Biochemist: The target is an Hth domain-containing protein from Halobacteria: MGDVEYDMPGKDRDEESGQYTDTYSAEAMLRAIRELGGLAGTSDVAEEVGCARDTAYKKLKKLQDENRVESRKVGGALVWHVVEGNE

The starting antibody Fv, numbered sequentially along each chain, is: VH: EVQLVQSGAEVKKPGESLKISCKGSGYKFEEYALGWVRQMPGKGLEWMGIIFIYFRVTRYSPSFQGQVTISADKSISTAYLQWSSLKASDTAMYYCARFHVGGDDIDDGDYWGQGTLVTVSS VL: QSVLTQPPSVSGAPGQRVTISCTGSSSNTRRRYSVHWYQQLPGTAPKLLIYGQNKGPSGVPDRFSGSKSGTSASLAITGLQSEDEADYYCQSSKRSFTAQVFGGGTKLTVL

Backbone model:
């Protein structure tokens, strides 16, 4: 049942859920956009979270596919906006 | 061919309201941000704020937060700068500019309106 | 208070080189921000002169150039001409679309 001598954990992990804790989580991306005033470019999100730009982009695209953020080009650069629920 | 055409000069008294306009043409209006810049007589350029047209999101310089309202009407490709109660210290030239977002921030103002002179005196 | 400092004036004779500095505080040292330069001829609206530190829009002569190092940016004008007499402003984004910052402006006089 339990882990013995920590030969299981390579990363922080929630054993019951099977999920890894991840400093680049969806919640971290949404928090970053909100901290940046509700609109943010990909590189600013990456800097706020502390990850690579491509990592932030992939996470943000996933959030967009889930309808949790939207994006538009503003003068040629991609800007992300958090989709709020019912107001 | 990109143009920003501003409304004409205004002469007002303290306490009056005012709404000036900036109409864009020659580009897809909602695909850019539009900012407002104040220039007091004999002084430099001061950032006032910006509107991201598509998102209808505004950002204000701290010095102007609560002092003016920036808005837009996409259907007529027009942005606005509005005061509810003018002061003599609002006497200035006001420019609008289209802001190009390079990288991930507001970068450069690539096209500017001709300016709207607002004079507030008793 | 401005976080971008420019000399209030510079001058040069026709044909000479002049430079205009734009020095920021530590809050302007973010690697991903850019510095832009604007020319304002007397009685006219500002015009974008240099963007992205060193790039010029079409129609801007090559004798205008920009550079950036650390917290400092510089506009250089070579082959100075009388029509270059104007006010020059630097601009940067402080962060997160919440504060654009203009320098205080530099009056260029051609002697």
């Amino acid at each position: 049942m339990g882990d013995v001598e920590y030969d299981m954990p390579g990363k922080d992990r929630d054993e019951e859920s099977g999920q890894y804790t991840d400093t680049y989580s969806a919640e971290a991306m949404l928090r970053a956009i909100r901290e940046l005033g509700g609109l943010a470019g990909t590189s600013d999100v990456a800097e706020e979270v502390g990850c690579a730009r491509d990592t932030a982009y992939k996470k943000l695209k996933k959030l967009q596919d889930e309808n949790r953020v939207e994006s538009r080009k503003v003068g040629g650069a991609l800007v992300w906006h958090v989709v709020e629920g019912n107001e | 061919e990109v143009q920003l055409v501003q409304s004409g000069a205004e002469v007002k008294k303290p306490g009056e309201s005012l709404k000036i306009s900036c109409k864009g043409s020659g580009y897809k209006f909602e695909e850019y941000a539009l900012g407002w810049v104040r220039q007091m007589p004999g002084k430099g350029l001061e950032w006032m704020g910006i509107i991201f047209i598509y998102f209808r999101v505004t950002r204000y310089s701290p010095s102007f937060q609560g002092q003016v309202t920036i808005s837009a009407d996409k259907s007529i490709s027009t942005a606005y700068l509005q005061w509810s109660s003018l002061k003599a210290s609002d006497t200035a030239m006001y420019y609008c500019a289209r802001f190009h977002v390079g990288g991930d921030d507001i970068d450069d103002g690539d096209y500017w309106g001709q300016g709207t002179l607002v004079t507030v005196s008793s | 208070q401005s976080v971008l400092t420019q000399p209030p004036s510079v001058s040069g004779a026709p044909g000479q080189r002049v430079t205009i500095s734009c020095t920021g505080s530590s809050s302007n040292t973010r690697r991903r921000y850019s510095v832009h330069w604007y020319q304002q001829l007397p009685g006219t609206a500002p015009k974008l002169l240099i963007y992205g530190q060193n790039k010029g829009p079409s129609g801007v002569p090559d004798r205008f150039s920009g550079s950036k190092s650390g917290t400092s940016a510089s506009l250089a004008i070579t082959g100075l001409q009388s029509e270059d007499e104007a006010d020059y402003y630097c601009q940067s984004s402080k962060r997160s679309f919440t504060a654009q910052v203009f320098g205080g402006g530099t009056k260029l006089t051609v002697l």

Structural biologist: Every structure and binding outcome here is computed, not measured.

Biochemist: What happens to binding with H:G102D, in heavy-chain CDR-H3?

Structural biologist: Predicted binding increases, so the change stays. Both residues only graze the target's A77 (target residues take no prefix). Next door, H:V101 gains backbone hydrogen bonds with V74 and G76, though some contact with S43 is lost elsewhere. Replacing flexible glycine may steady the loop.

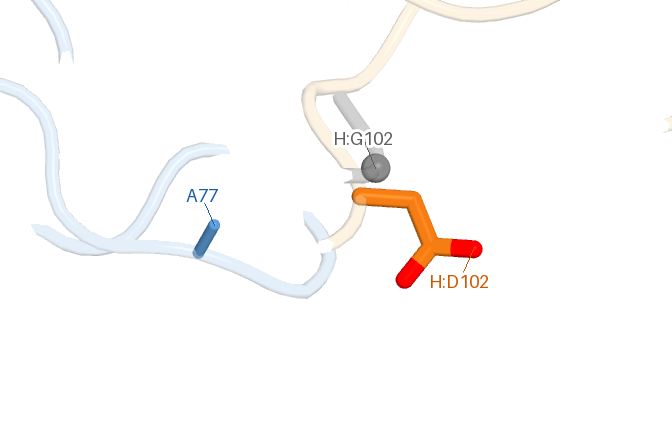
H:G102D beside A77, with the old residue gray, the new orange and the target blue. Throughout, dashed lines are the polar contacts of just the one model drawn; the description keeps to bonds found in a majority of the models.

Biochemist: Does H:E31T make this a better binder?

Structural biologist: No, a far worse one in the prediction. This CDR-H1 glutamate bonds to G75 through its backbone. Threonine could do likewise, but the design cannot be placed reliably, leaving the loss unexplained.

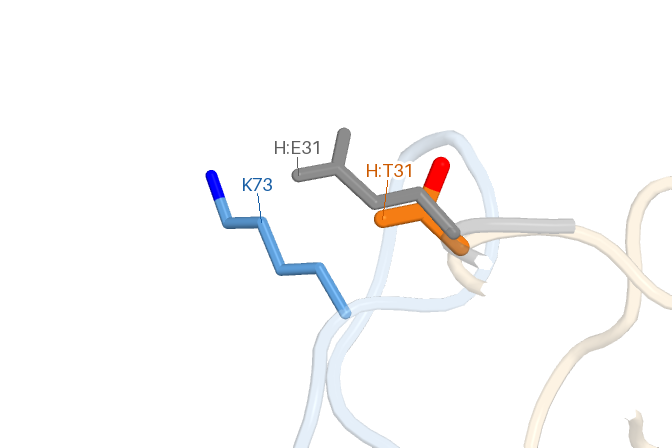
H:E31T near K73, overlaid on the earlier pose.

Biochemist: Does H:Y32L with H:F55P qualify as an improvement?

Structural biologist: It doesn't; predicted binding falls sharply, and no dependable pose emerges. Beforehand, H:Y32 rests on G75, while H:F55 in CDR-H2 covers L39, E70, R72, V79 and H81. Proline probably cannot fill that patch, though either change could be responsible.

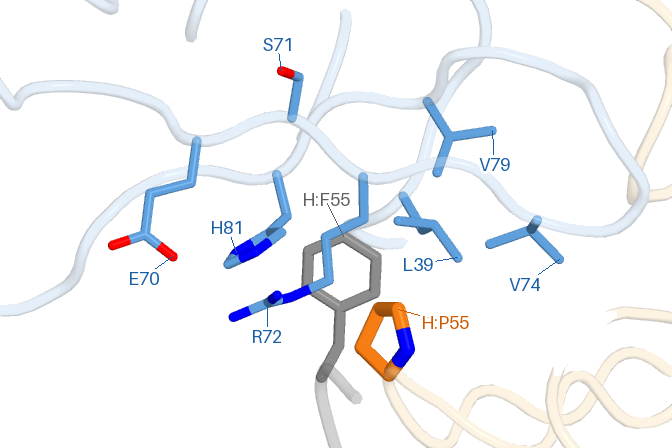
H:F55P among L39, E70, R72, V79 and H81.

Biochemist: Would H:E31D, H:G109F and the light-chain change L:R95L strengthen the grip?

Structural biologist: Yes, greatly, as modelled, making this the best design so far. H:D31 keeps the G75 bond and adds a salt bridge to R72, perhaps because the shorter acid sits better. H:F109, like the glycine, makes no lasting contact. L:R95L gives up D44 packing and an E47 salt bridge, but its CDR-L3 neighbours L:S96 and L:T98 gain hydrogen bonds to the L36 backbone. No single change can take the credit.

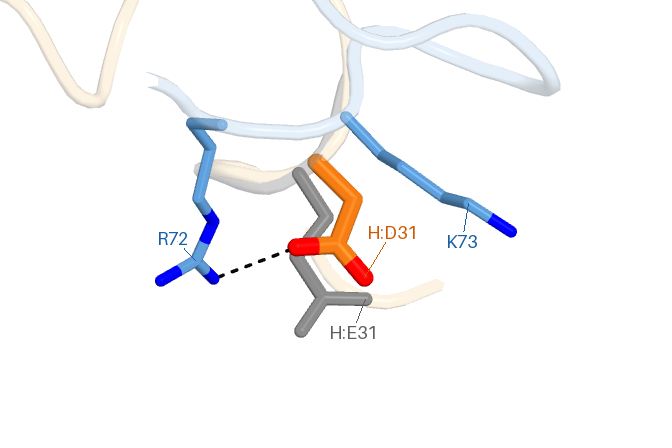
H:E31D beside R72 and K73.

Biochemist: Is binding better after H:F99I, H:V101L and L:R31A?

Structural biologist: No, it's predicted to be worse. H:L101 still lies against V74 but loses the backbone bond there and the packing on A77. The faint contacts of H:F99 with V74 and L:R31 with E47 vanish, and L:T98 loses its hold on L36, G37 and L39. The damage could come from any of the three.

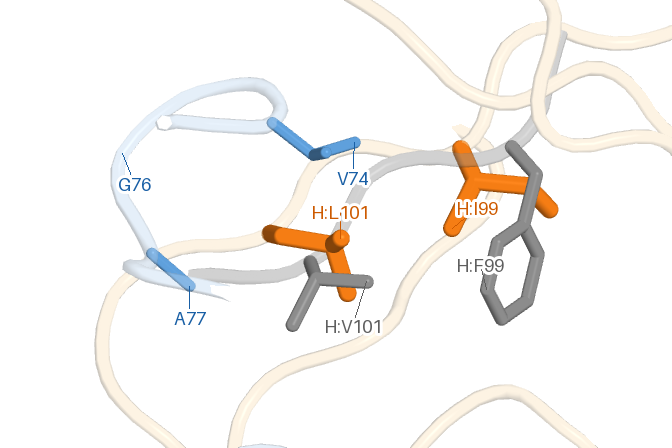
H:V101L and H:F99I with V74, G76 and A77.

Biochemist: With H:E30D, H:F52A and L:T98S, is binding tightened or loosened?

Structural biologist: Much loosened, by the look of the prediction. H:D30 keeps the R72 salt bridge without glutamate's packing. H:F52A removes a ring lying against L39 and V74, and L:T98S loses the L36 bond and the packing on G37 and L39. The smaller side chains probably leave this largely nonpolar surface poorly covered.

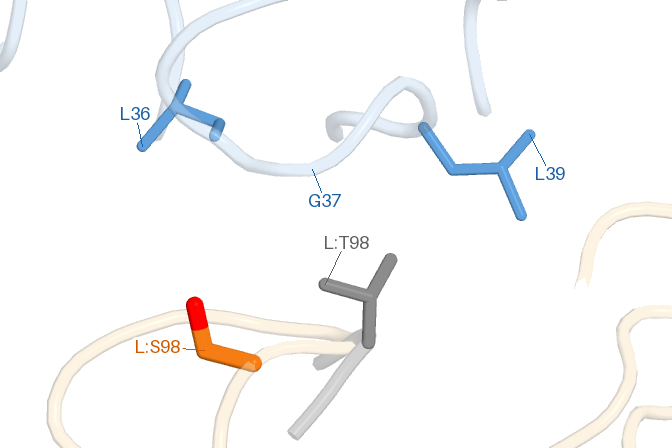
L:T98S with L36, G37 and L39.

Biochemist: What happens with H:D31F, H:Y54E and H:V57F?

Structural biologist: Computed binding decreases. H:E54 gains a salt bridge to R72 and H:F57 adds contact with G38, but H:F31 and H:E30 no longer pair with R72. One new bridge apparently doesn't repay those lost from CDR-H1.

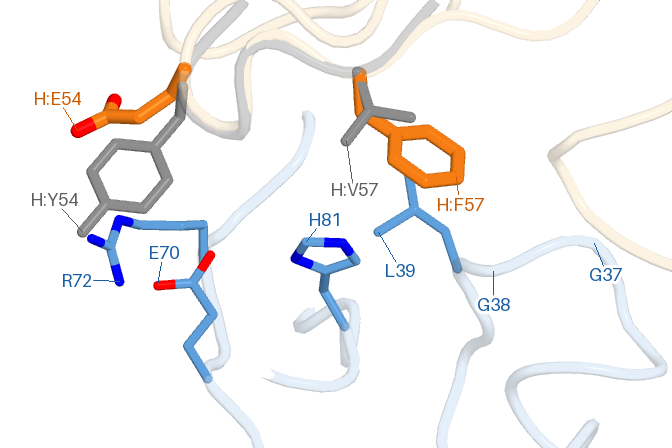
H:V57F and H:Y54E with G38, L39, R72 and H81.

Biochemist: Do L:T29N, L:R31A and L:R32G make a better binder?

Structural biologist: No, the predicted binding is far worse. L:T29 has no stable contact and L:R31 only brushes E47, but L:R32 lies against S43 and forms a salt bridge with D44. None of the replacements engages the target, and the pose shifts. This acidic stretch probably favors positive charge in CDR-L1.

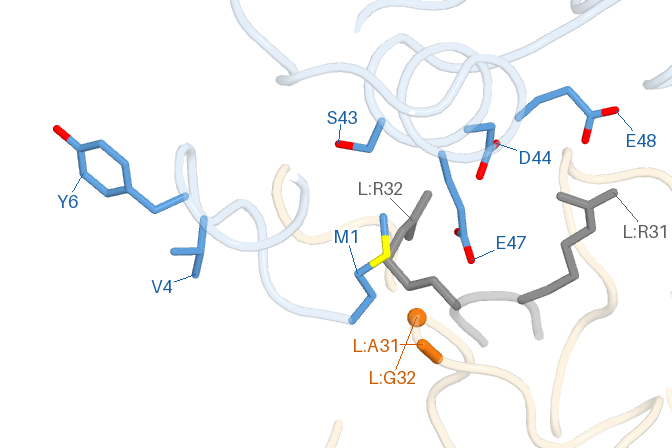
L:R32G and L:R31A near S43, D44, E47 and E48.

Biochemist: Does H:E30D with H:Y32A count as a gain?

Structural biologist: It doesn't; modelled binding goes down. H:D30 again keeps the R72 bridge but not the packing, and H:A32 has no ring to cover G75. H:V101 also loses its hold on V74, suggesting a looser fit along that strand.

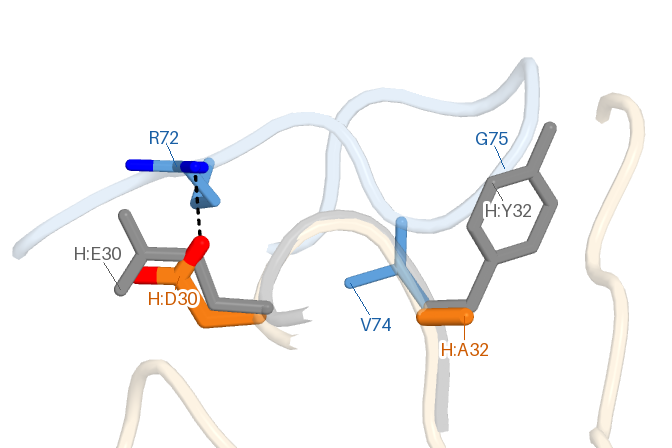
H:E30D and H:Y32A with R72, V74 and G75.

Biochemist: Would L:Y33Q strengthen the grip?

Structural biologist: No, predicted binding stays roughly where it is, and the tyrosine remains. Neither side chain touches the target consistently, which probably explains the indifference.

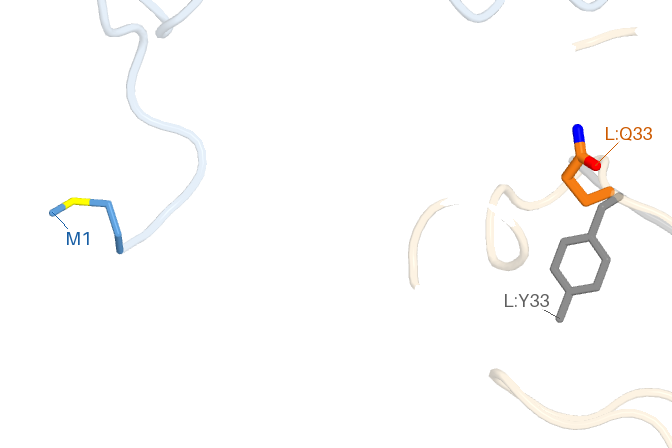
L:Y33Q with the target's M1.

Biochemist: Is binding better after H:F99I, L:R31A and L:S96G?

Structural biologist: No, it's computed to be worse. H:I99 loses the light touch on V74, though L:A31 gains a backbone bond to E47. L:G96 and L:T98 both lose their hydrogen bonds to L36, perhaps because glycine lacks serine's hydroxyl and loosens the loop. H:F99I and L:R31A also appear in an earlier weaker design, so they may contribute.

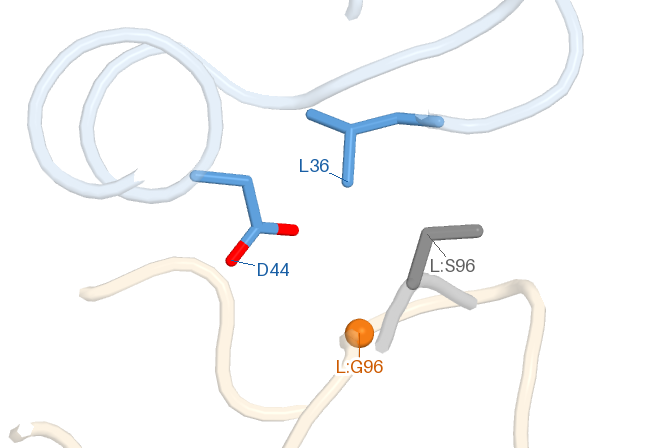
L:S96G with L36 and D44.

Biochemist: Do H:A33D, H:F55K and L:R31F tighten or loosen binding?

Structural biologist: They loosen it severely in the prediction, leaving no trustworthy pose. Beforehand, H:A33 skims V74, L:R31 skims E47, and H:F55 fills its broad patch around L39 and V79. Putting charges against those nonpolar residues is a plausible cause, but there are no new contacts to check.

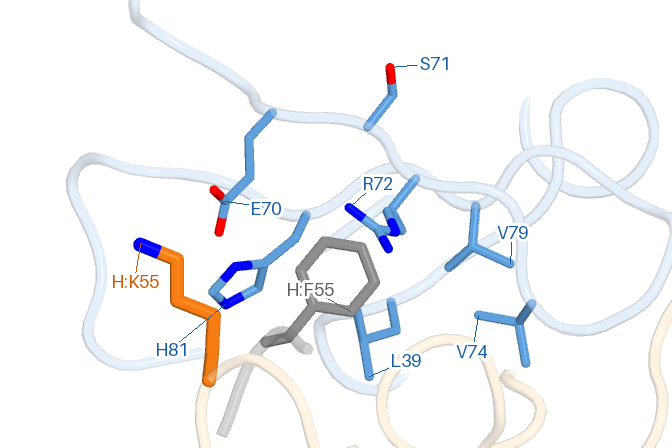
H:F55K overlaid on the earlier pose, among L39, E70, R72, V79 and H81.

Biochemist: What happens with H:H100T and L:G56R?

Structural biologist: Predicted binding increases, and both join the best design so far. H:T100 grazes G75 and G76 as histidine does, and now V74 too. The CDR-L2 position makes no persistent contact with either residue, while L:R32 gains packing on E47. These small differences don't clearly explain the gain.

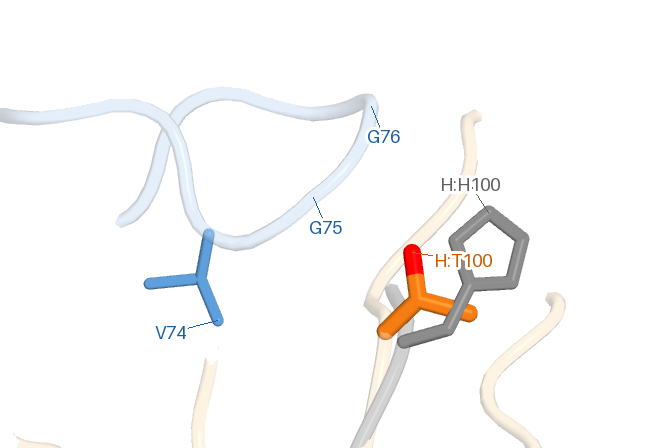
H:H100T with V74, G75 and G76.

Biochemist: Do H:V101L, H:G103S and L:F97I make a better binder?

Structural biologist: Yes, as predicted, and all three are kept. H:L101 loses a backbone bond to A77 but reaches V79, L:I97 preserves the packing on L39, A40 and V79, and H:S103 just brushes G76. Nearby, H:D105 gains hydrogen bonds to S43, though L:R32 loses an E47 salt bridge. H:V101L also features in a weaker design, so its value may depend on its neighbours.

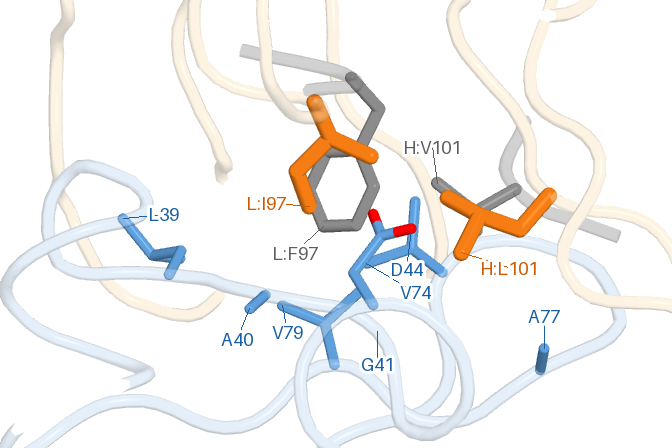
H:V101L and L:F97I with L39, A40, V74, A77 and V79.

Biochemist: Do H:Y32W, H:F99V and L:R32Y qualify as an improvement?

Structural biologist: They don't; expected binding drops steeply. H:W32 still covers G75, but H:V99 no longer reaches V74, and L:Y32 loses all of arginine's contacts with S43, D44 and E47. H:D105 also ends up near the like-charged D44. Losing the positive charge is a likely cause, though it isn't isolated.

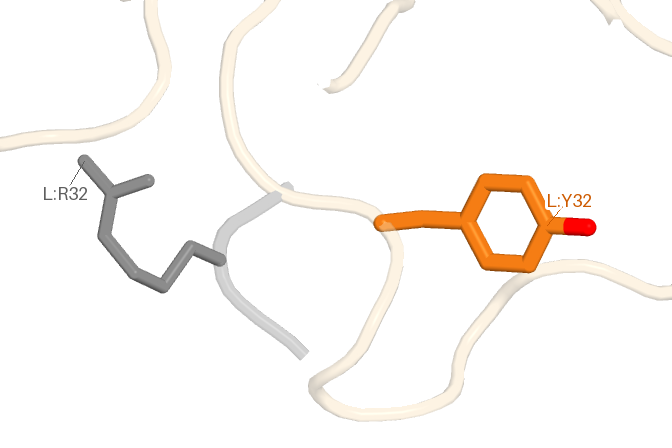
L:R32Y, with the earlier binder overlaid on the new pose and no target residue close enough to draw.

Biochemist: Which design is best overall?

Structural biologist: The one carrying H:E31D, H:H100T, H:V101L, H:G102D, H:G103S, H:G109F, L:G56R, L:R95L and L:F97I. Its interface is confidently modelled, and it is predicted to bind far better than the start: VH: EVQLVQSGAEVKKPGESLKISCKGSGYKFEDYALGWVRQMPGKGLEWMGIIFIYFRVTRYSPSFQGQVTISADKSISTAYLQWSSLKASDTAMYYCARFTLDSDDIDDFDYWGQGTLVTVSS VL: QSVLTQPPSVSGAPGQRVTISCTGSSSNTRRRYSVHWYQQLPGTAPKLLIYGQNKRPSGVPDRFSGSKSGTSASLAITGLQSEDEADYYCQSSKLSITAQVFGGGTKLTVL

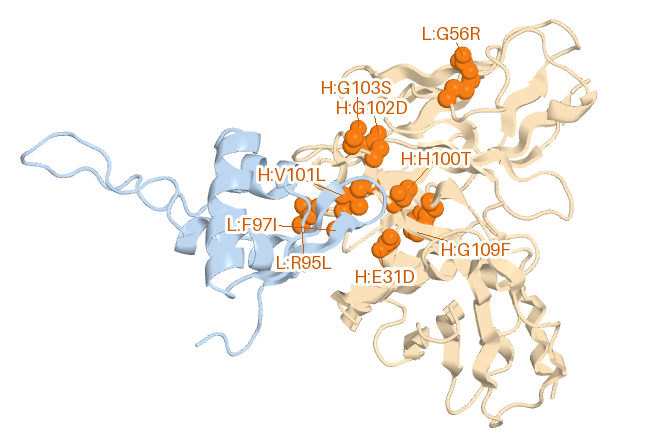
The final complex, with the target pale blue, the binder pale orange and the changed side chains as orange spheres.

Biochemist: What does this target want from a binder?

Structural biologist: The predictions favor nonpolar cover over L39, V74 and V79, from aromatic H:F52 and H:F55 and aliphatic H:L101 and L:I97, plus a ring at H:Y32 over G75. Around that, they favor complementary charges: acidic H:E30 and H:D31 at R72, H:D105 at R53, and CDR-L1 arginines, especially L:R32, facing D44, E47 and E48. Hydrogen bonds complete the fit, from the CDR-H3 backbone to V74 and G76, and from the small polar L:S96 and L:T98 to L36.

Although most evidence comes from combined changes, the predictions argue against shrinking the contacting aromatics, putting proline or lysine at H:F55, removing the acid at H:D31, or stripping the charge from L:R32.